# Design review: a two-helix face against an aromatic ring hydroxylase

The target is an aromatic ring hydroxylase from the Parcubacteria group, and the sequence shown may be one domain of it. The binder is a 63-residue minibinder. Structures and binding effects here are all computed, not measured.

Target sequence: METDTIITQLQTVKDPEIGLDVYSLGLIYEIKPDGEAVSLTITYTTPFCPYGEQMKEDIREAVKQAGASPVEIEVTFDPPWQPPSDLRELLGV

Starting design: SMLRRIIADMERELADLERQALAILRSGDPEGRSGPRYMALAKRHYRINLARHVDRQILAEMQ

The predicted pose of the binder on its target:
Amino acid sequence: METDTIITQLQTVKDPEIGLDVYSLGLIYEIKPDGEAVSLTITYTTPFCPYGEQMKEDIREAVKQAGASPVEIEVTFDPPWQPPSDLRELLGV
Amino acid sequence: SMLRRIIADMERELADLERQALAILRSGDPEGRSGPRYMALAKRHYRINLARHVDRQILAEMQ
Repeated sequence: METDTIITQLQTVKDPEIGLDVYSLGLIYEIKPDGEAVSLTITYTTPFCPYGEQMKEDIREAVKQAGASPVEIEVTFDPPWQPPSDLRELLGV
Repeated sequence: SMLRRIIADMERELADLERQALAILRSGDPEGRSGPRYMALAKRHYRINLARHVDRQILAEMQ
């Protein structure tokens, strides 16, 4: 399975407060395809994130839409999230 | 500068929200992270944390 196909689907999943997709926000730390199986390592902007479970399940569904089965997701805060250098450009501010 | 003061105020509020959220989690409240008090704190924390990151990037670009 090609990583670009997975990334395209991840770009459809938006953080509900920020309105930017999870890939552009730098929330995806690792994508490991293995045949049709895909393992992801993801983070959130803070350990207190109120949208975490919703976004994790939206991510799972998006990766399944890319053709992956099964999809495994690990959430980590090590390292802590750092905003992408182009965050302001993405937000238009 | 004004921007440094705005960031400092946001960081102070974030610390206070974190203390309140942690107190809820430590209290053994069966609702915990799903409770309305925690959710309100977490949503406010989330919005302020994003604004802080944006303002810190603006500040870095000015220097």

## The starting design and how it sits

Two helices of the binder face the target. From helix 1, Glu18, Ala21 and Leu22 lie against the target's Phe48. In the loop that follows, Arg33 hydrogen-bonds to the backbone of the target's Pro47.

Helix 2 does most of the work. Met39, Ala42 and Lys43 rest on the target's Pro50, and Lys43 also reaches Tyr51. His45 touches Thr46. Tyr46 has the broadest reach, contacting Asp15, Glu17, Ile18, Thr46, Cys49, Pro50 and Tyr51, with a hydrogen bond to Asp15. Arg47 forms a salt bridge with Glu17, and Leu50 meets Ile18. Further along, His53 contacts Trp81 and Pro83, while Val54, Gln57, Ile58 and Glu61 gather around Arg88.

Each step below replaces one or two binder residues in the incumbent, the best design so far.

## Step 1: p.Lys43Glu with p.Arg47Asn

Both replacements are in helix 2 and remove positive charge. Lys43 lies against the target's Pro50 and Tyr51; Arg47 holds a salt bridge with Glu17.

The pair is predicted to diminish binding, so the starting design remains the incumbent. Glu43 gains a hydrogen bond to Tyr51 but sits close to the target's Glu17, and Asn47 makes only slight contact with that same residue. Like charges near Glu17 and the lost salt bridge probably both count, though the two replacements cannot be separated.

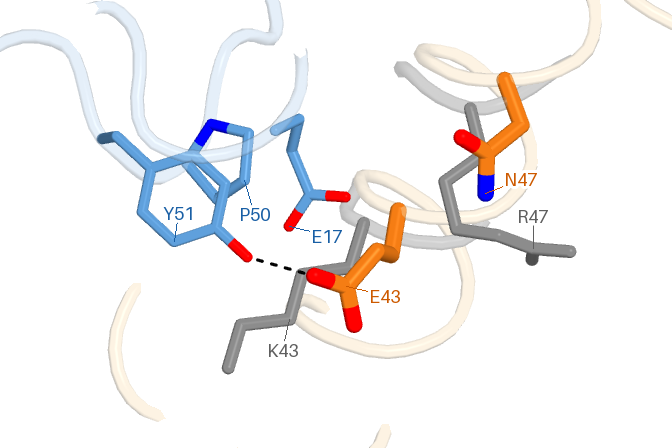
Close-up of p.Lys43Glu and p.Arg47Asn near the target's Glu17, Pro50 and Tyr51, with old side chains gray, new ones orange and target residues blue. In every panel, a dashed line is a polar contact in that particular model; the text follows the consensus of the predictions, so the two can differ.

## Step 2: p.Glu61Asp

Glu61, in helix 2, forms a salt bridge with the target's Arg88. The replacement keeps the negative charge on a shorter side chain.

In silico, the variant is level with the incumbent, which stays in place. Asp61 still forms the salt bridge with Arg88, which likely explains why so little changes.

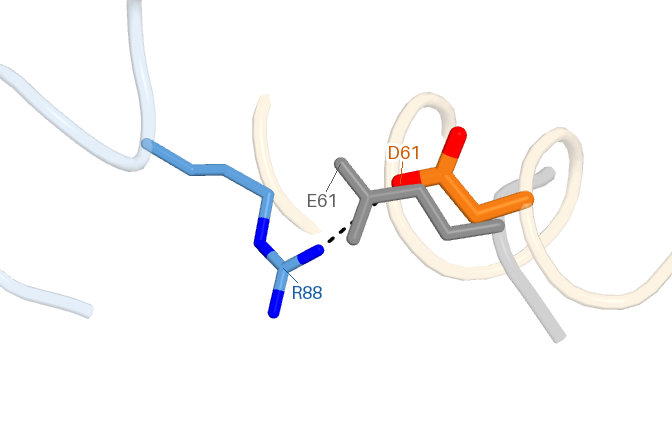
Close-up of p.Glu61Asp beside the target's Arg88.

## Step 3: p.Ala42Lys

Ala42 is a small helix 2 residue resting on the target's Pro50. Lysine brings a long, charged side chain to the same place.

This variant scores far below the incumbent and is not carried forward. The model does not settle on a reliable position for Lys42, so the contacts offer no direct explanation. A plausible inference is that a large, charged side chain suits this spot against Pro50 poorly.

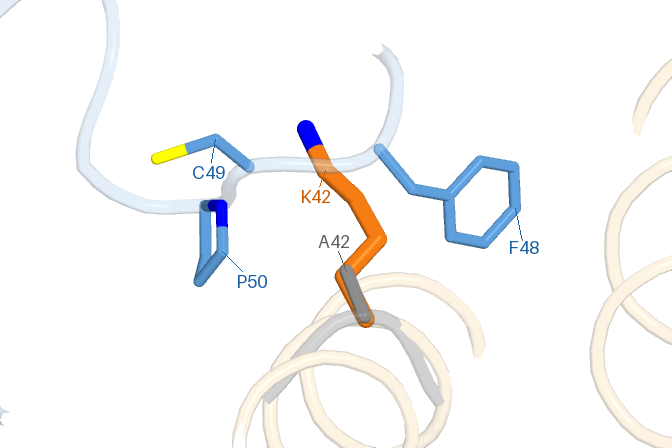
Close-up of p.Ala42Lys near the target's Phe48, Cys49 and Pro50.

## Step 4: p.Glu18Ile

Glu18, in helix 1, lies against the target's Phe48. Isoleucine exchanges its charge for a branched hydrophobic side chain.

The replacement is expected to reduce affinity, and the incumbent is unchanged. Ile18 has no dependable modelled placement. Greasy next to aromatic might have looked favorable, and the contacts do not show why it fails to help here.

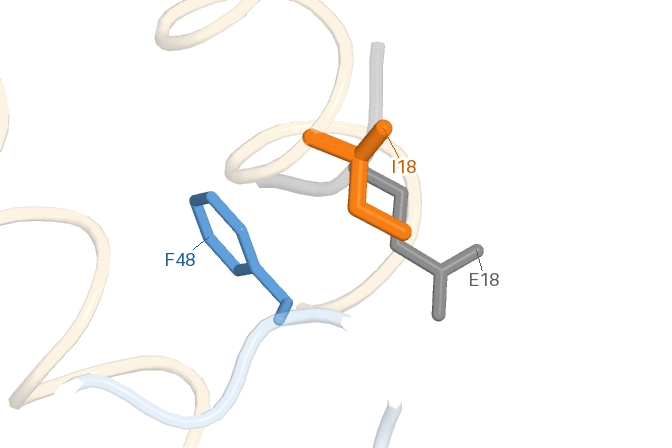
Close-up of p.Glu18Ile beside the target's Phe48.

## Step 5: p.Tyr46Lys

Tyr46 is the helix 2 residue with the widest set of contacts, from the target's Asp15, Glu17 and Ile18 to Thr46, Cys49, Pro50 and Tyr51. It also hydrogen-bonds to Asp15. Lysine would place a positive charge near two acidic target residues.

Even so, the variant underperforms the incumbent in silico and is set aside. The position of Lys46 is uncertain. The likely cost is the aromatic ring, whose broad contact a flexible charged chain does not replace.

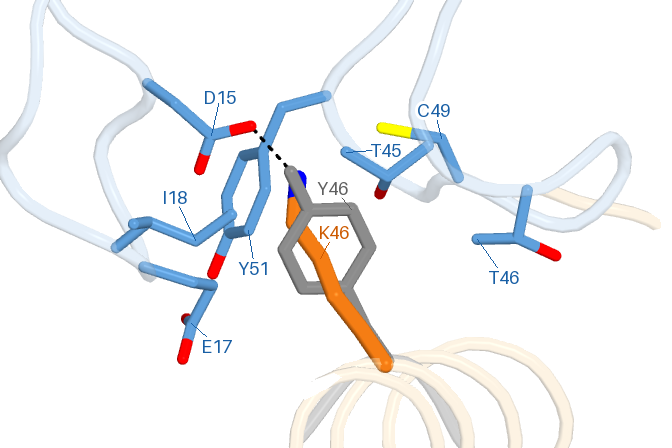
Close-up of p.Tyr46Lys among the target's Asp15, Glu17, Ile18, Thr45, Thr46, Cys49 and Tyr51.

## Step 6: p.Ile58Met

Ile58, in helix 2, lies against the target's Arg88. Methionine is also hydrophobic, but unbranched and more flexible.

Predicted binding is essentially unchanged, and the incumbent holds. Met58 keeps the contact with Arg88, consistent with one hydrophobic side chain standing in for another.

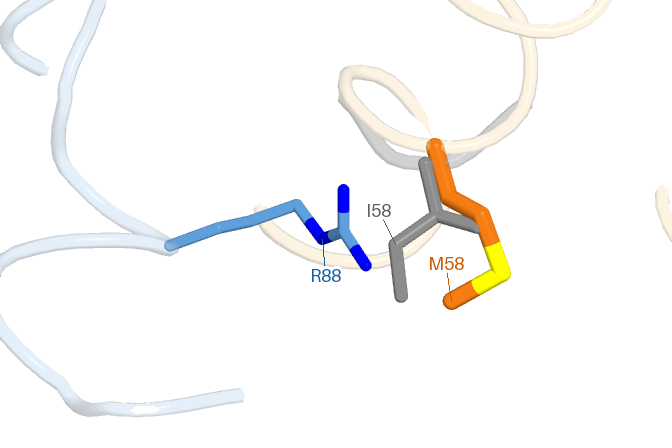
Close-up of p.Ile58Met beside the target's Arg88.

## Step 7: p.Leu50Ala

Leu50, in helix 2, meets the target's Ile18. Alanine stays nonpolar but gives up most of the side chain.

The variant scores below the incumbent, which therefore stands. Ala50 has no clearly modelled contact. Reduced hydrophobic surface near Ile18 is the probable reason.

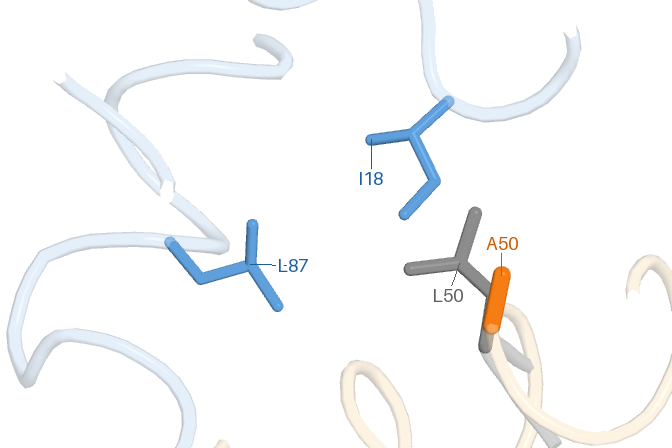
Close-up of p.Leu50Ala near the target's Ile18 and Leu87.

## Step 8: p.Tyr46Phe

This step returns to Tyr46 and its broad contacts, including the hydrogen bond to the target's Asp15. Phenylalanine keeps the ring and removes only the hydroxyl group.

That small change is also predicted to diminish binding, and Tyr46 is retained. The model is unsure where Phe46 sits, so the evidence is indirect. Phenylalanine cannot make the side-chain hydrogen bond to Asp15, which suggests that the ring alone is not enough.

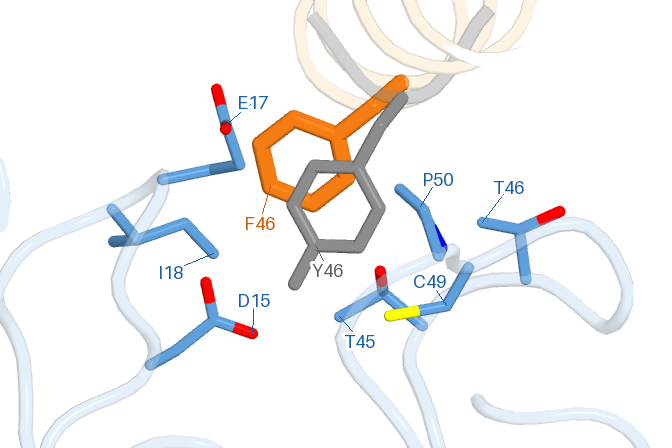
Close-up of p.Tyr46Phe among the target's Asp15, Glu17, Ile18, Thr45, Thr46, Cys49 and Pro50.

## Step 9: p.Gln57Leu

Gln57, in helix 2, hydrogen-bonds to the backbone of the target's Pro84 and lies against Arg88. Leucine gives up that hydrogen bond for a hydrophobic side chain.

The replacement is predicted to boost binding, and the design carrying Leu57 becomes the incumbent. Leu57 contacts Pro83, Leu87 and Arg88. The added nonpolar contact with Pro83 and Leu87 probably outweighs the lost hydrogen bond.

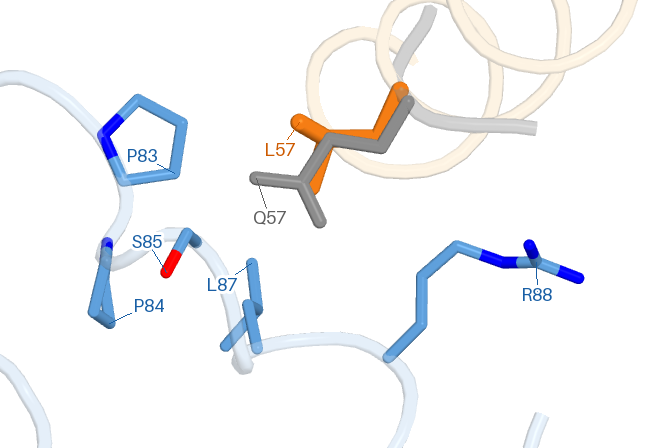
Close-up of p.Gln57Leu near the target's Pro83, Pro84, Ser85, Leu87 and Arg88.

## Step 10: p.Leu50Phe

Leu50 still touches the target's Ile18. Where step 7 shortened this side chain, phenylalanine enlarges it and adds an aromatic ring.

The variant outperforms the incumbent in silico and takes its place, now with Leu57 and Phe50. Phe50 reaches Ile18, Leu25, Trp81, Leu87 and Leu91, although Arg47 loses its salt bridge with Glu17. The larger hydrophobic contact likely more than pays for that loss.

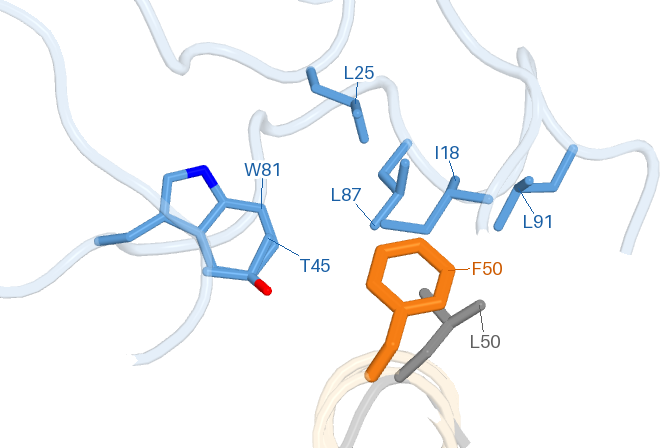
Close-up of p.Leu50Phe among the target's Ile18, Leu25, Thr45, Trp81, Leu87 and Leu91.

## Step 11: p.Leu22Asn

In the incumbent, Leu22 of helix 1 has no steady contact with the target. Asparagine makes the position polar.

Computed binding stays about where it was, and Leu22 is kept. Asn22 only grazes the target's Phe48. With little contact there before or after, a small effect is unsurprising.

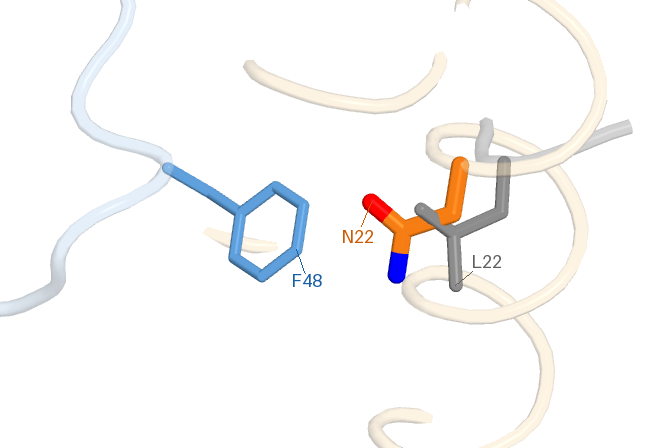
Close-up of p.Leu22Asn beside the target's Phe48.

## Step 12: p.Asn49Tyr

Asn49, in helix 2, hydrogen-bonds to the backbone of the target's Thr45. Tyrosine is much larger and aromatic.

Affinity is expected to be greatly reduced, so Asn49 remains. Tyr49 cannot be placed with confidence. The setting probably favors a compact polar residue over a bulky ring.

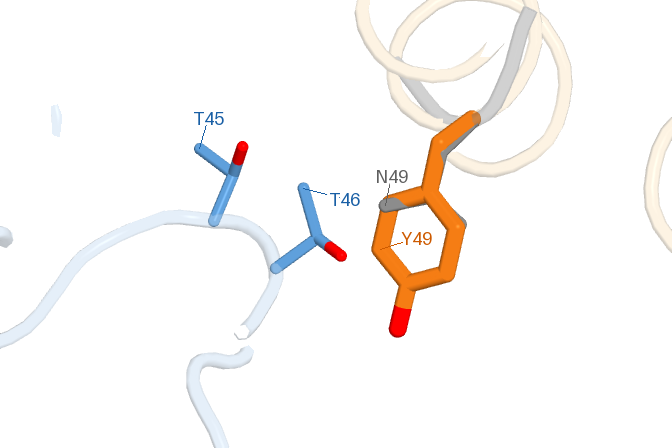
Close-up of p.Asn49Tyr near the target's Thr45 and Thr46.

## Step 13: p.Met39Gln with p.His45Asp

Both replacements lie in helix 2. Met39 rests on the target's Pro50, and His45 now lies against Phe48.

Together they score above the incumbent, and both are carried forward. Gln39 has only marginal contact with Pro50, while Asp45 hydrogen-bonds to Thr46. That new polar contact may contribute, but the pair was not split, so neither replacement earns the credit alone.

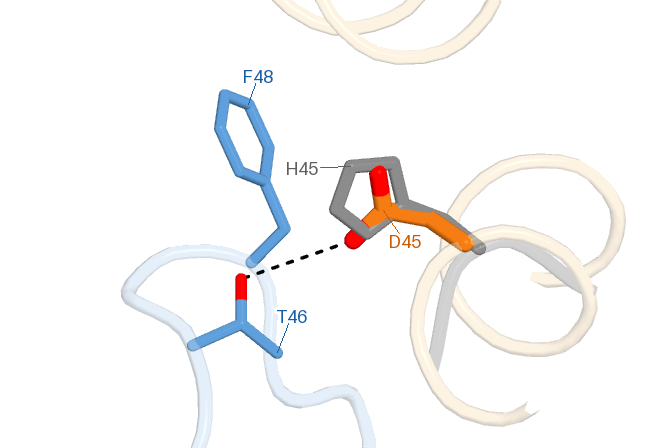
Close-up of p.His45Asp near the target's Thr46 and Phe48.

## Step 14: p.Ala21Leu with p.Glu61Asp

Ala21, in helix 1, touches the target's Phe48. Glu61, in helix 2, forms the salt bridge with Arg88, and its replacement is the one tried alone in step 2.

The pair is expected to enhance affinity, and the design with both becomes the incumbent. Leu21 still lies against Phe48, and Asp61 keeps its salt bridge. Elsewhere, Leu25 now contacts Phe48, Arg33 hydrogen-bonds to the backbone of Pro47, and Tyr38 does so to the backbone of Phe48. More hydrophobic surface near Phe48 is a reasonable explanation, though this step does not isolate it.

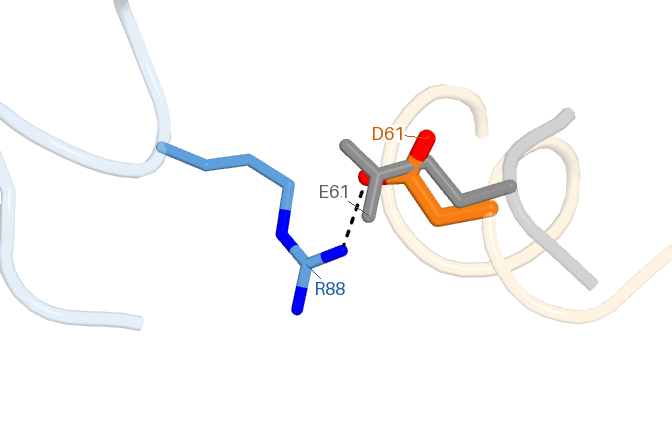
Close-up of p.Glu61Asp beside the target's Arg88.

## Step 15: p.Phe50Gln

Phe50 spans the target's Ile18, Leu25, Trp81, Leu87 and Leu91. Glutamine puts a polar side chain among these largely hydrophobic neighbors.

The variant falls far below the incumbent in predicted binding, and Phe50 stays. Gln50 keeps only Ile18, and Asn49 loses its hydrogen bond to the backbone of Thr45. Losing the hydrophobic, aromatic contact is the likely main cost.

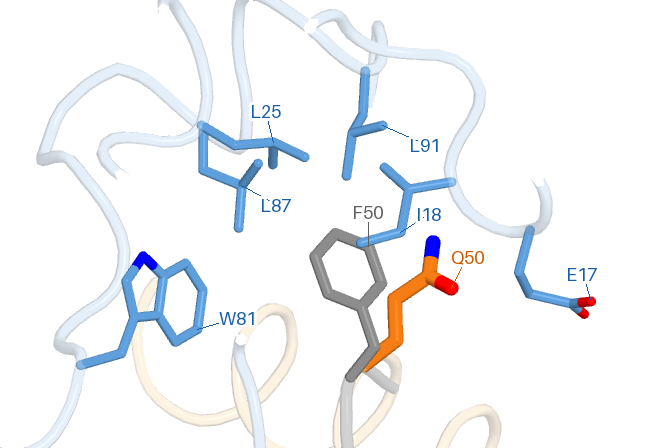
Close-up of p.Phe50Gln among the target's Glu17, Ile18, Leu25, Trp81, Leu87 and Leu91.

## Step 16: p.Leu21Asn

Leu21 lies against the target's Phe48. Asparagine tests a polar side chain there while Asp61 is left alone.

A large drop in binding is predicted, and the incumbent keeps Leu21. Asn21 hardly meets Phe48, and the contacts of Leu25, Arg33 and Tyr38 that appeared in step 14 disappear. This points to a hydrophobic residue at position 21 supporting the surrounding contacts.

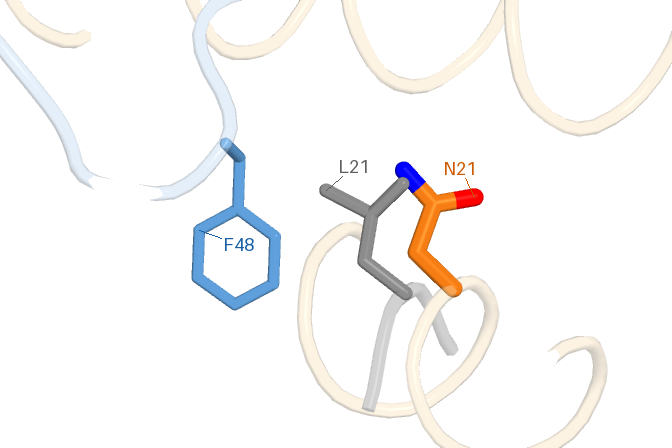
Close-up of p.Leu21Asn beside the target's Phe48.

## The overall best design

The best design is the one from step 14. It carries p.Ala21Leu, p.Met39Gln, p.His45Asp, p.Leu50Phe, p.Gln57Leu and p.Glu61Asp, and is predicted to bind far better than the starting design.

Final design: SMLRRIIADMERELADLERQLLAILRSGDPEGRSGPRYQALAKRDYRINFARHVDRLILADMQ

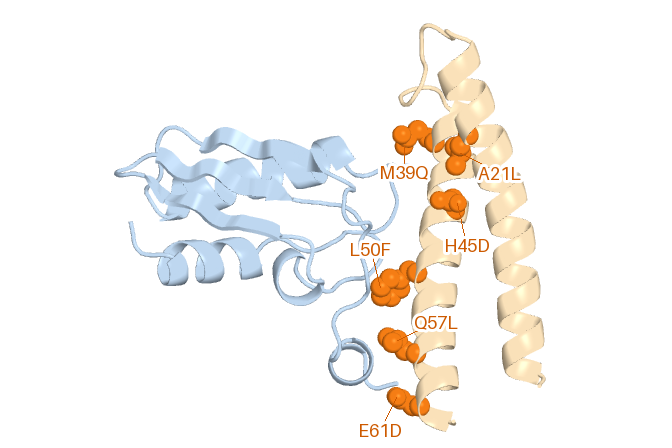
The whole final complex, with the target pale blue, the binder pale orange and the side chains that differ from the start shown as orange spheres.

## What this target wants from a binder

The predictions favor a large aromatic residue at binder position 50, facing the target's Ile18, Leu25, Trp81, Leu87 and Leu91. Phenylalanine ranks above leucine, while alanine and glutamine each lower the prediction. Nearby, leucine at position 57 suits Pro83 and Leu87 better than glutamine.

Around the target's Phe48, they favor leucine over asparagine at position 21. Hydrophobicity is not a rule for the whole patch, however: isoleucine at position 18 is unfavorable, and position 22 tolerates asparagine in the one background tested.

Position 46 calls for tyrosine, since neither phenylalanine nor lysine replaces it. Position 42 is best kept small and uncharged, and position 49 is best left as asparagine rather than tyrosine. At position 61 either acid can pair with Arg88, and at position 58 isoleucine and methionine are interchangeable.

Some advice stays tentative. Removing the positive charges at 43 and 47 together is unfavorable near Glu17, yet the Arg47 salt bridge is lost in step 10 without preventing a gain. Glutamine at 39 and aspartate at 45 are favored only as a pair.